Designing a minibinder against PtsN

The starting design is a helical minibinder of 69 residues, set against PtsN, the PTS IIA-like nitrogen-regulatory protein from Sebaldella. Every complex described here is a model, and every outcome is a prediction drawn from those models, not a measurement.

Target sequence: MAIIENLDKKYIFLHRDFGNKEDVFHFINGILLEDGYVTEEYLPKVLERENTFPTGMELEKINVAIPHIDSKYILKENLFVITSKKGIEFNNAENNGEKLNVKIIFGLLIREHNTHINFLVKLIELFQENDKLEQILESSDKDEVIKILKDVLK

Starting binder sequence: MSERARRLEEVLARLDEYSAGVFEEPESERVKEKVARYFEENPTPEIPEVQFSHALELALLSDARERRQ

In silico complex, binder last:
Amino acid sequence: MAIIENLDKKYIFLHRDFGNKEDVFHFINGILLEDGYVTEEYLPKVLERENTFPTGMELEKINVAIPHIDSKYILKENLFVITSKKGIEFNNAENNGEKLNVKIIFGLLIREHNTHINFLVKLIELFQENDKLEQILESSDKDEVIKILKDVLK
Amino acid sequence: MSERARRLEEVLARLDEYSAGVFEEPESERVKEKVARYFEENPTPEIPEVQFSHALELALLSDARERRQ
């Protein structure tokens, strides 16, 4: 997959603090829009998606989120990763009324449907591996995170 | 064709498109069943792309948990 082959340290943000998920999306939208990855609709649409069909996933030790939106708002494919030791509040995908403290965000910019499901399958397999999620969360080294992701998502 | 039957046909067609070359049987059948059940429980006149992704994400997470038990 081209996304995995082209992972870029510019879109890896380790140990960041945000007040809420809206602050996260304002932050990343500025970068993605400037670099030509998304249309101007990305920010309002990803916020709407998280309010209606949230992506927070409750896992055994470390909760994650996989925010993404309709392919028509994506101009170039990418993956962004944000880790937060304090965590960021997201809604639970399995129960929208429930809040989760999410410590790793995997933001997906997908244009092709086959790429989407293949990537989701591999990503959800990673979510079952608590030790690898702990390595990603604890890492201060973007190259280490990229190596882990390339190995798991290949 | 009834609206329910048309909706189910749309779900299955999208799953076939999305899953081409990704799943083996029986994994394909387990995921298809879970997504179809989601839309039986959450009927909609048209299926938005994000809602389809949501249903797929839930199905994949559920299947992965069941396989690990």

The binder's fourth helix supplies most of the interface. Near its start, V50, Q51 and H54 gather around target F53. In its middle, E57 pairs with target R49, while a series of leucines covers target I117, L120, V121, I124, M57 and A93. Toward its end, R65 forms a salt bridge with target E94. The second helix adds a smaller patch, resting against target H113, I117, N118 and V121.

1. What happens when E49->P and E57->F replace two acids in the fourth helix? The mutant is predicted to bind far worse, so the starting design remains the template, the best design so far and the basis for the next changes. Proline loses the hydrogen bonds to target S71. F57 lies against target M57, I66 and A93, but gives up the salt bridge to target R49 and the hydrogen bond to target H68. Leaving those polar groups without their partner may be costly, though the proline could also contribute.

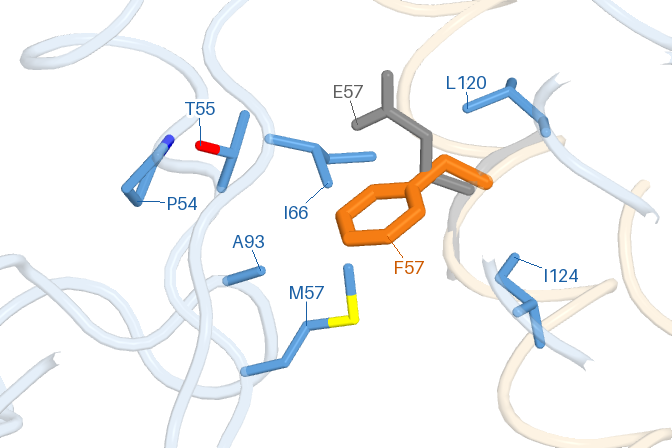
E57->F near target M57, I66 and A93, with the old side chain in gray, the new one in orange and target residues in blue. Here and below, any dashes link polar atoms that lie close in one sampled model; the description keeps to bonds found in a majority of the models.

2. How does the binder fare with E49->R and V50->F, at the start of that helix? It comes out far behind in the prediction. The arginine turns a like-charge encounter with target D70 into a salt bridge, which looks helpful. However, the hydrogen bonds to target S71 disappear, and F50 keeps valine's neighbors without its backbone hydrogen bond to target D70. The larger side chains may fit poorly, but the contacts do not clearly explain so large a drop.

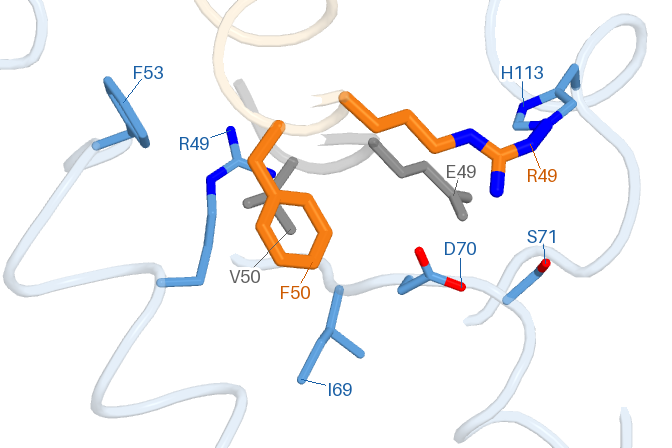
E49->R and V50->F beside target R49, F53, D70 and H113.

3. What follows from V22->N in the second helix and P26->I in the loop after it? This mutant is superior by the score and becomes the template. Proline had no lasting contact, whereas I26 rests on target I117, and position 22 moves from target N118 to N114. Binder F23 lets go of target I117 and V121. The new hydrophobic contact from the loop plausibly outweighs that loss, although neither change is tested alone.

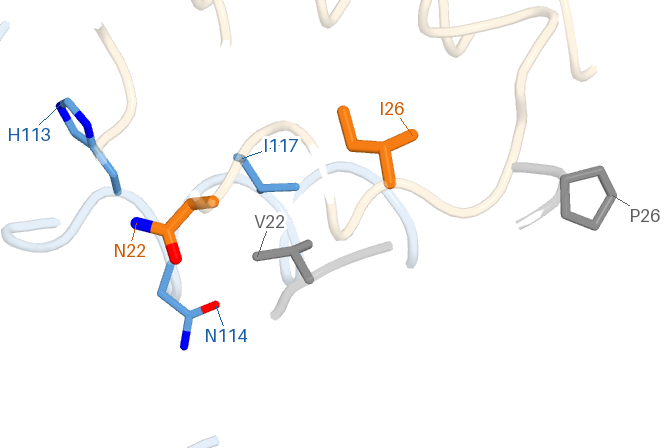
V22->N and P26->I near target H113, N114 and I117, with the old binder laid onto the new pose.

4. What is the effect of L56->M and L60->F, in the middle of the fourth helix? The pair is predicted to be damaging and is dropped. M56 keeps target I117 but loses L120, while F60 gains target I117 at the expense of I124. All these side chains are hydrophobic, so the likely issue is shape, with leucine following this target helix more closely.

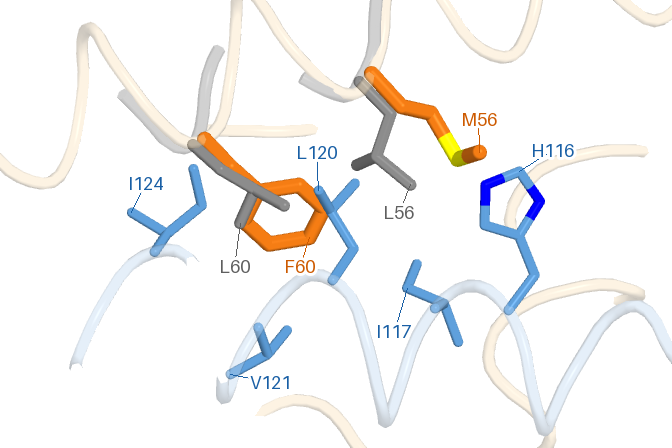
L56->M and L60->F facing target I117, L120, V121 and I124.

5. How do V50->D and E57->W compare with the template? They are inferior by the score. D50 stays beside target R49 and F53 but loses target I69. Tryptophan reaches into a hydrophobic area that includes target L108 and I124, surrendering glutamate's links to target R49 and H68. Binder S53 now hydrogen bonds to both, but a neutral serine may be an incomplete substitute for an acid.

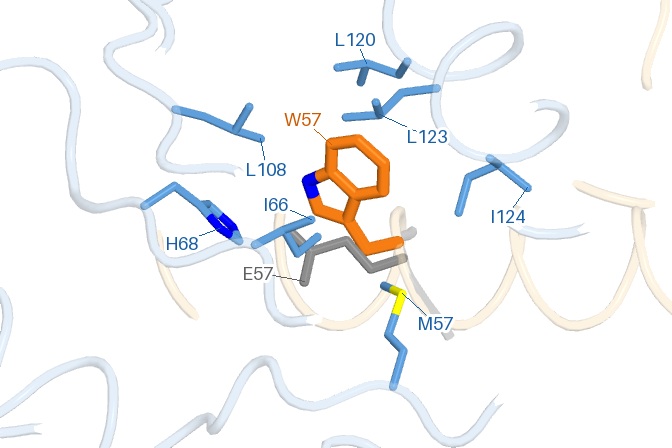
E57->W among target M57, I66, H68, L108, L120 and I124.

6. What do H54->D and L61->V do along the fourth helix? Predicted binding is much worse. Histidine lay against target F53 and A93; aspartate instead bonds to target R49 and H68, and binder V50 also loses its hold on F53. V61 retains target M57 and adds I124. New polar bonds may fail to repay the lost cover over target F53, though the valine cannot be cleared.

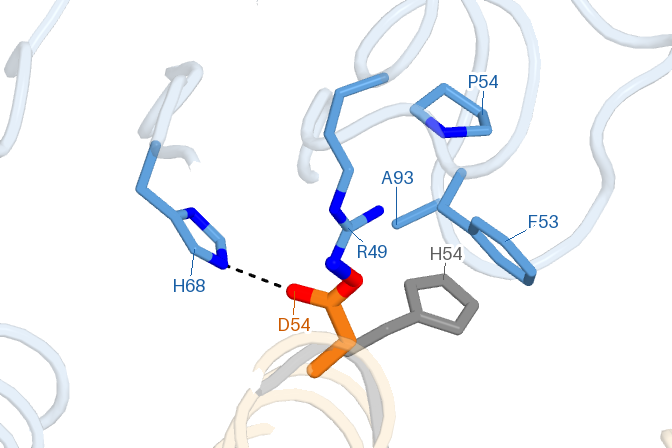
H54->D near target R49, F53, H68 and A93.

7. Where do L58->D and R65->K leave the design? It falls far behind the template in the prediction. Leucine covered target A93 and E94, whereas D58 only grazes A93 and brings a negative charge toward an acidic part of the target. K65 preserves the hydrogen bond to the backbone of target E58 but lacks the salt bridge to target E94. Both changes therefore seem to loosen the grip on one target loop.

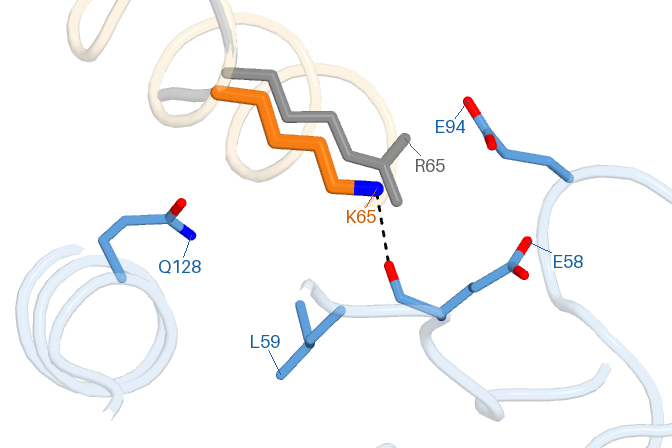
R65->K beside target E58, L59, E94 and Q128.

8. What comes of N22->I in the second helix with Q51->M in the fourth? The mutant is predicted to bind better, and both changes enter the template. Where asparagine touched target N114, I22 nestles against target H113, H116 and I117, and binder Y18 gains contacts with target S71, R111 and E112. M51 sits on target F53 as glutamine did. Closer seating of the second helix is a plausible explanation.

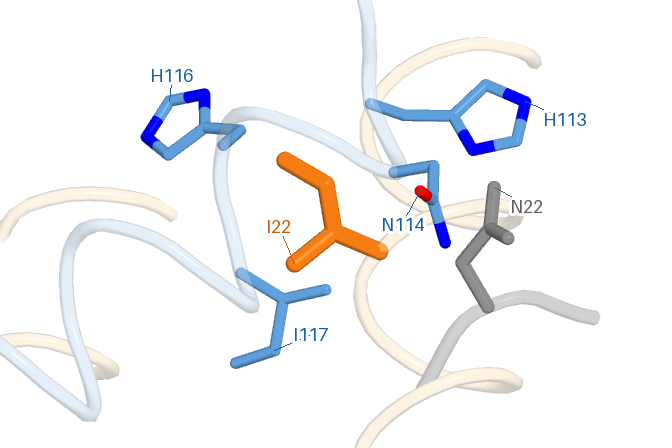
N22->I near target H113, N114, H116 and I117.

9. How does the interface respond to L60->W and R65->N? These changes are predicted to be severely damaging. W60 keeps target V121 and I124 but loses L120. The short N65 merely brushes target E94, with neither of arginine's polar bonds. The binder also shifts, and its Y18 leaves target S71, R111 and E112, suggesting that a poor fit on one helix can unsettle the other.

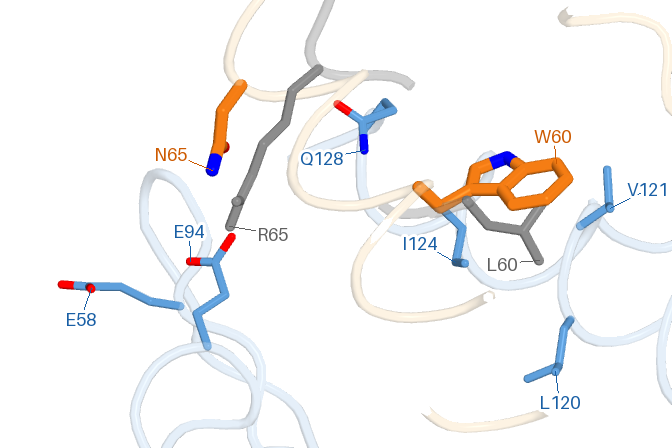
L60->W and R65->N with target E58, E94, L120, V121 and I124.

10. What if M51->Q is combined with R65->K? The pair is predicted to be tolerated, with about the same result as the template, which is kept. Q51 still touches target F53, and this time K65 holds both the backbone of target E58 and the salt bridge to target E94. Lysine can evidently serve here, which points suspicion in mutant 7 toward L58->D or the combination.

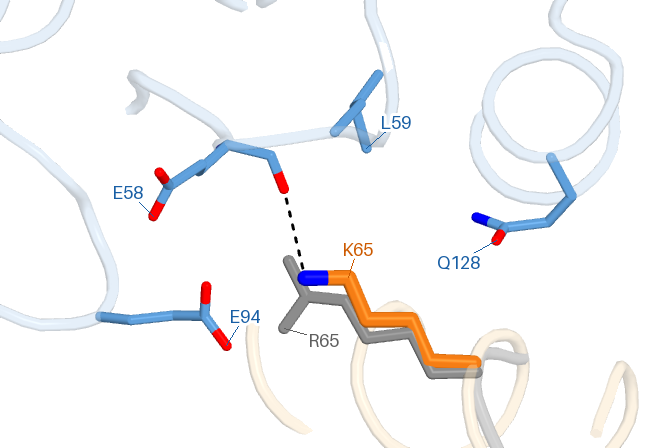
R65->K near target E58, L59, E94 and Q128.

11. What results from Y18->D and I22->Y, both on the second helix? The mutant is predicted to bind worse. Y18 spanned target S71, R111, E112, H113 and H116, while D18 touches only H113. Y22 keeps isoleucine's partners and takes over the hydrogen bond to target H116. The broad reach of the ring at position 18 thus seems to matter beyond that bond.

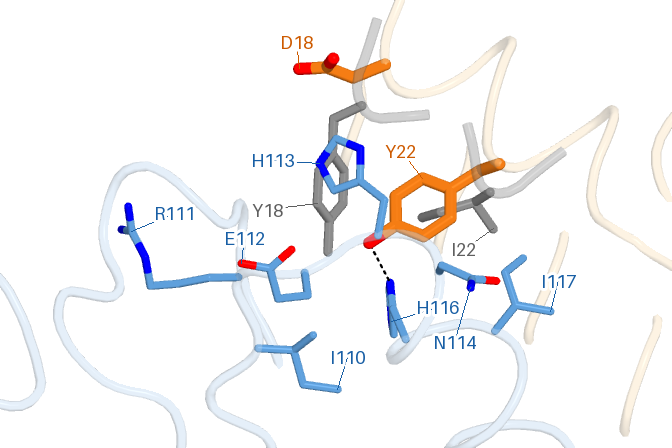
Y18->D and I22->Y beside target R111, E112, H113, H116 and I117.

12. How do L58->E and R68->H perform on the fourth helix? By the score they are far inferior. The new glutamate loses target A93 and lies against target E94, where like charges probably repel. H68 trades a hydrogen bond to the backbone of target Q128 for one to target E125, and binder Y18 loses part of its footing. Both acids tried at position 58 accompany large setbacks, although each comes with a second change.

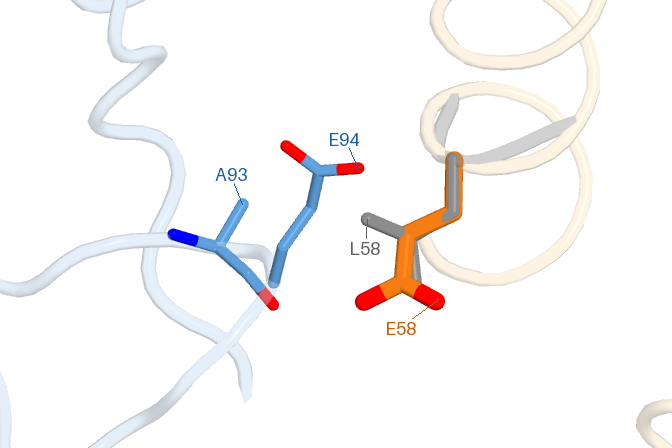
L58->E facing target A93 and E94.

13. What happens with Y18->I and R65->Q, one change on each contacting helix? The design comes out behind in the prediction. I18 only skims target S71 and H113 and cannot hydrogen bond through its side chain to target H116. Neutral Q65 loses the bonds to target E94 and the E58 backbone. Either loss could account for the result.

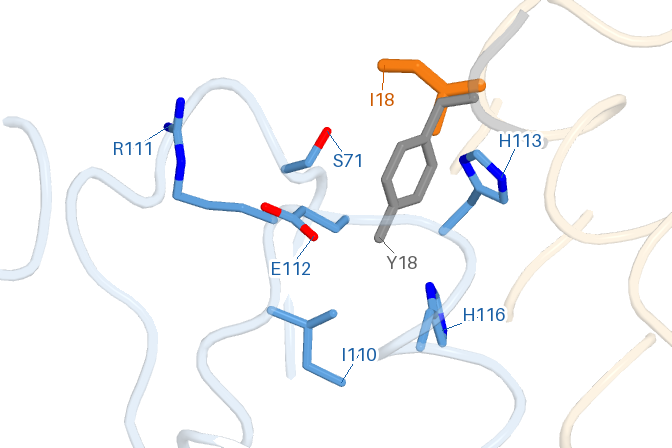
Y18->I near target S71, R111, E112, H113 and H116.

14. What do A64->F and R67->Q bring to the end of the fourth helix? They are predicted to be damaging. Despite its size, F64 touches only target Q128, as alanine did, and Q67 abandons a salt bridge that the template makes with target E125. Binder Y18 again slips from target S71, R111 and E112. Lost charge pairing, added bulk or both may be responsible.

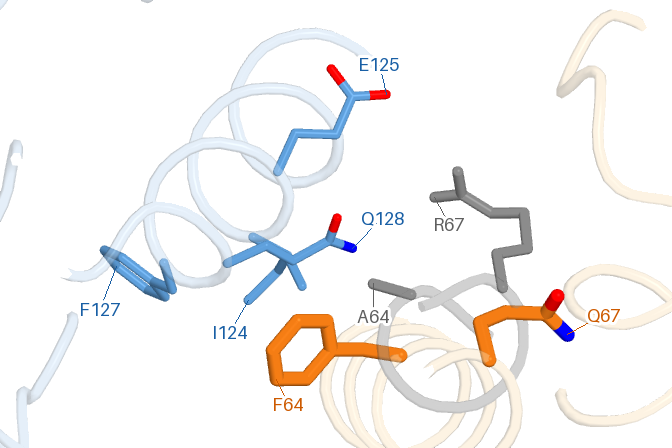
A64->F and R67->Q beside target I124, E125, F127 and Q128.

15. How does the design fare with L15->Q in the first helix and E57->D in the fourth? It comes out ahead in the prediction and becomes the template. Position 15 has no stable contact with the target before or after. D57 keeps the salt bridge to target R49 and the hydrogen bond to H68 while withdrawing from target I66 and L120, and binder S53 gains a hydrogen bond to that same arginine. The shorter acid may suit this polar cluster better, but an indirect effect of Q15 remains possible.

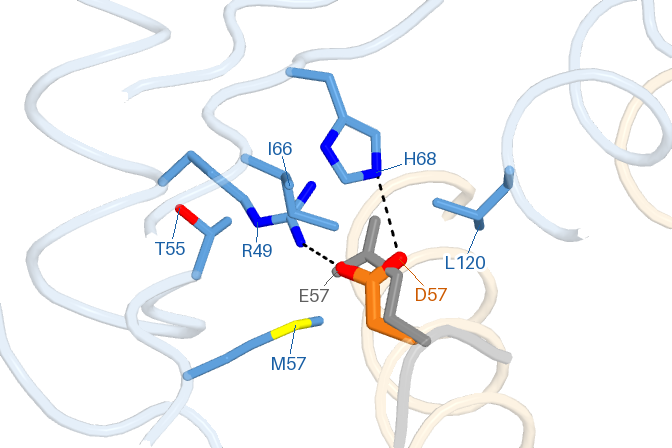
E57->D among target R49, I66, H68 and L120.

16. What is the outcome of G21->A in the second helix with E49->I in the fourth? The mutant is about level by the score, and the template stays. A21 makes fuller contact with target H113 than glycine did. I49 removes the like charge beside target D70 but forfeits the hydrogen bonds to target S71, and binder V50 loses its backbone bond to D70. Gains and losses may roughly cancel.

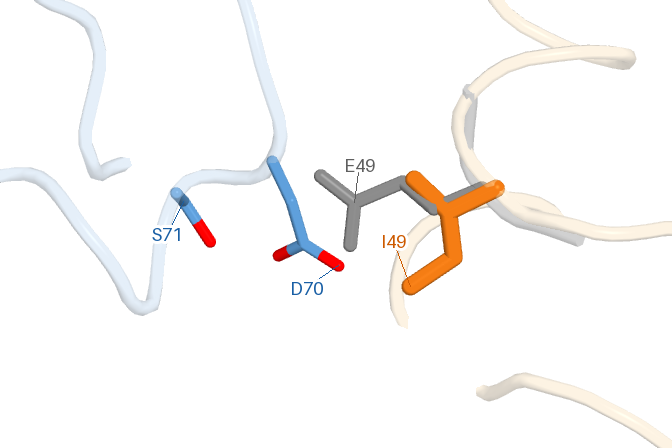
E49->I next to target D70 and S71.

The best design is mutant 15, which is predicted to bind far better than the start and has a confidently modeled interface. Relative to the start, it carries L15->Q, V22->I, P26->I, Q51->M and E57->D.

Final binder sequence: MSERARRLEEVLARQDEYSAGIFEEIESERVKEKVARYFEENPTPEIPEVMFSHALDLALLSDARERRQ

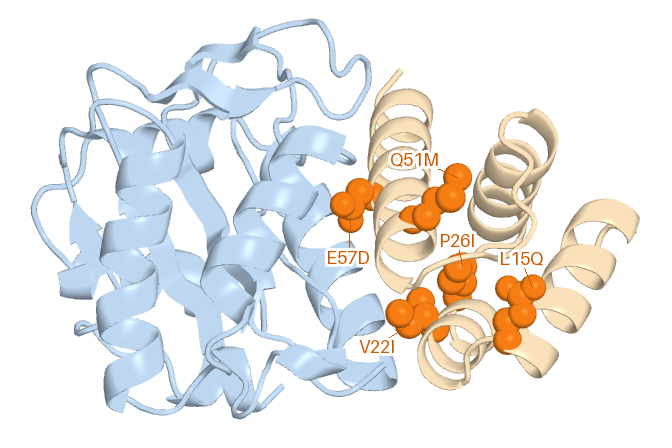
The final complex, with the target in pale blue, the binder in pale orange and side chains that differ from the start as orange spheres.

Against PtsN, the predictions favor a helix that combines well-fitted hydrophobic side chains with a few matched charges, though the paired changes make each position's role an inference. Binder position 57 calls for an acid, aspartate in the best design, facing target R49 and H68. Around it, binder V50 and H54 cover target F53, leucines at 56 and 60 follow the target helix from I117 to I124, and L58 covers target A93. A long positive side chain at 65, arginine or lysine, meets target E94, while binder R67 meets target E125. The second patch does best with tyrosine at 18 and isoleucines at 22 and 26, around target H113, H116 and I117.

Binder positions 21, 49 and 51 appear to allow some variation. The predictions disfavor aromatic rings at 57 or 60, acids at 18, 54 or 58, neutral amides at 65, and phenylalanine or aspartate in place of V50.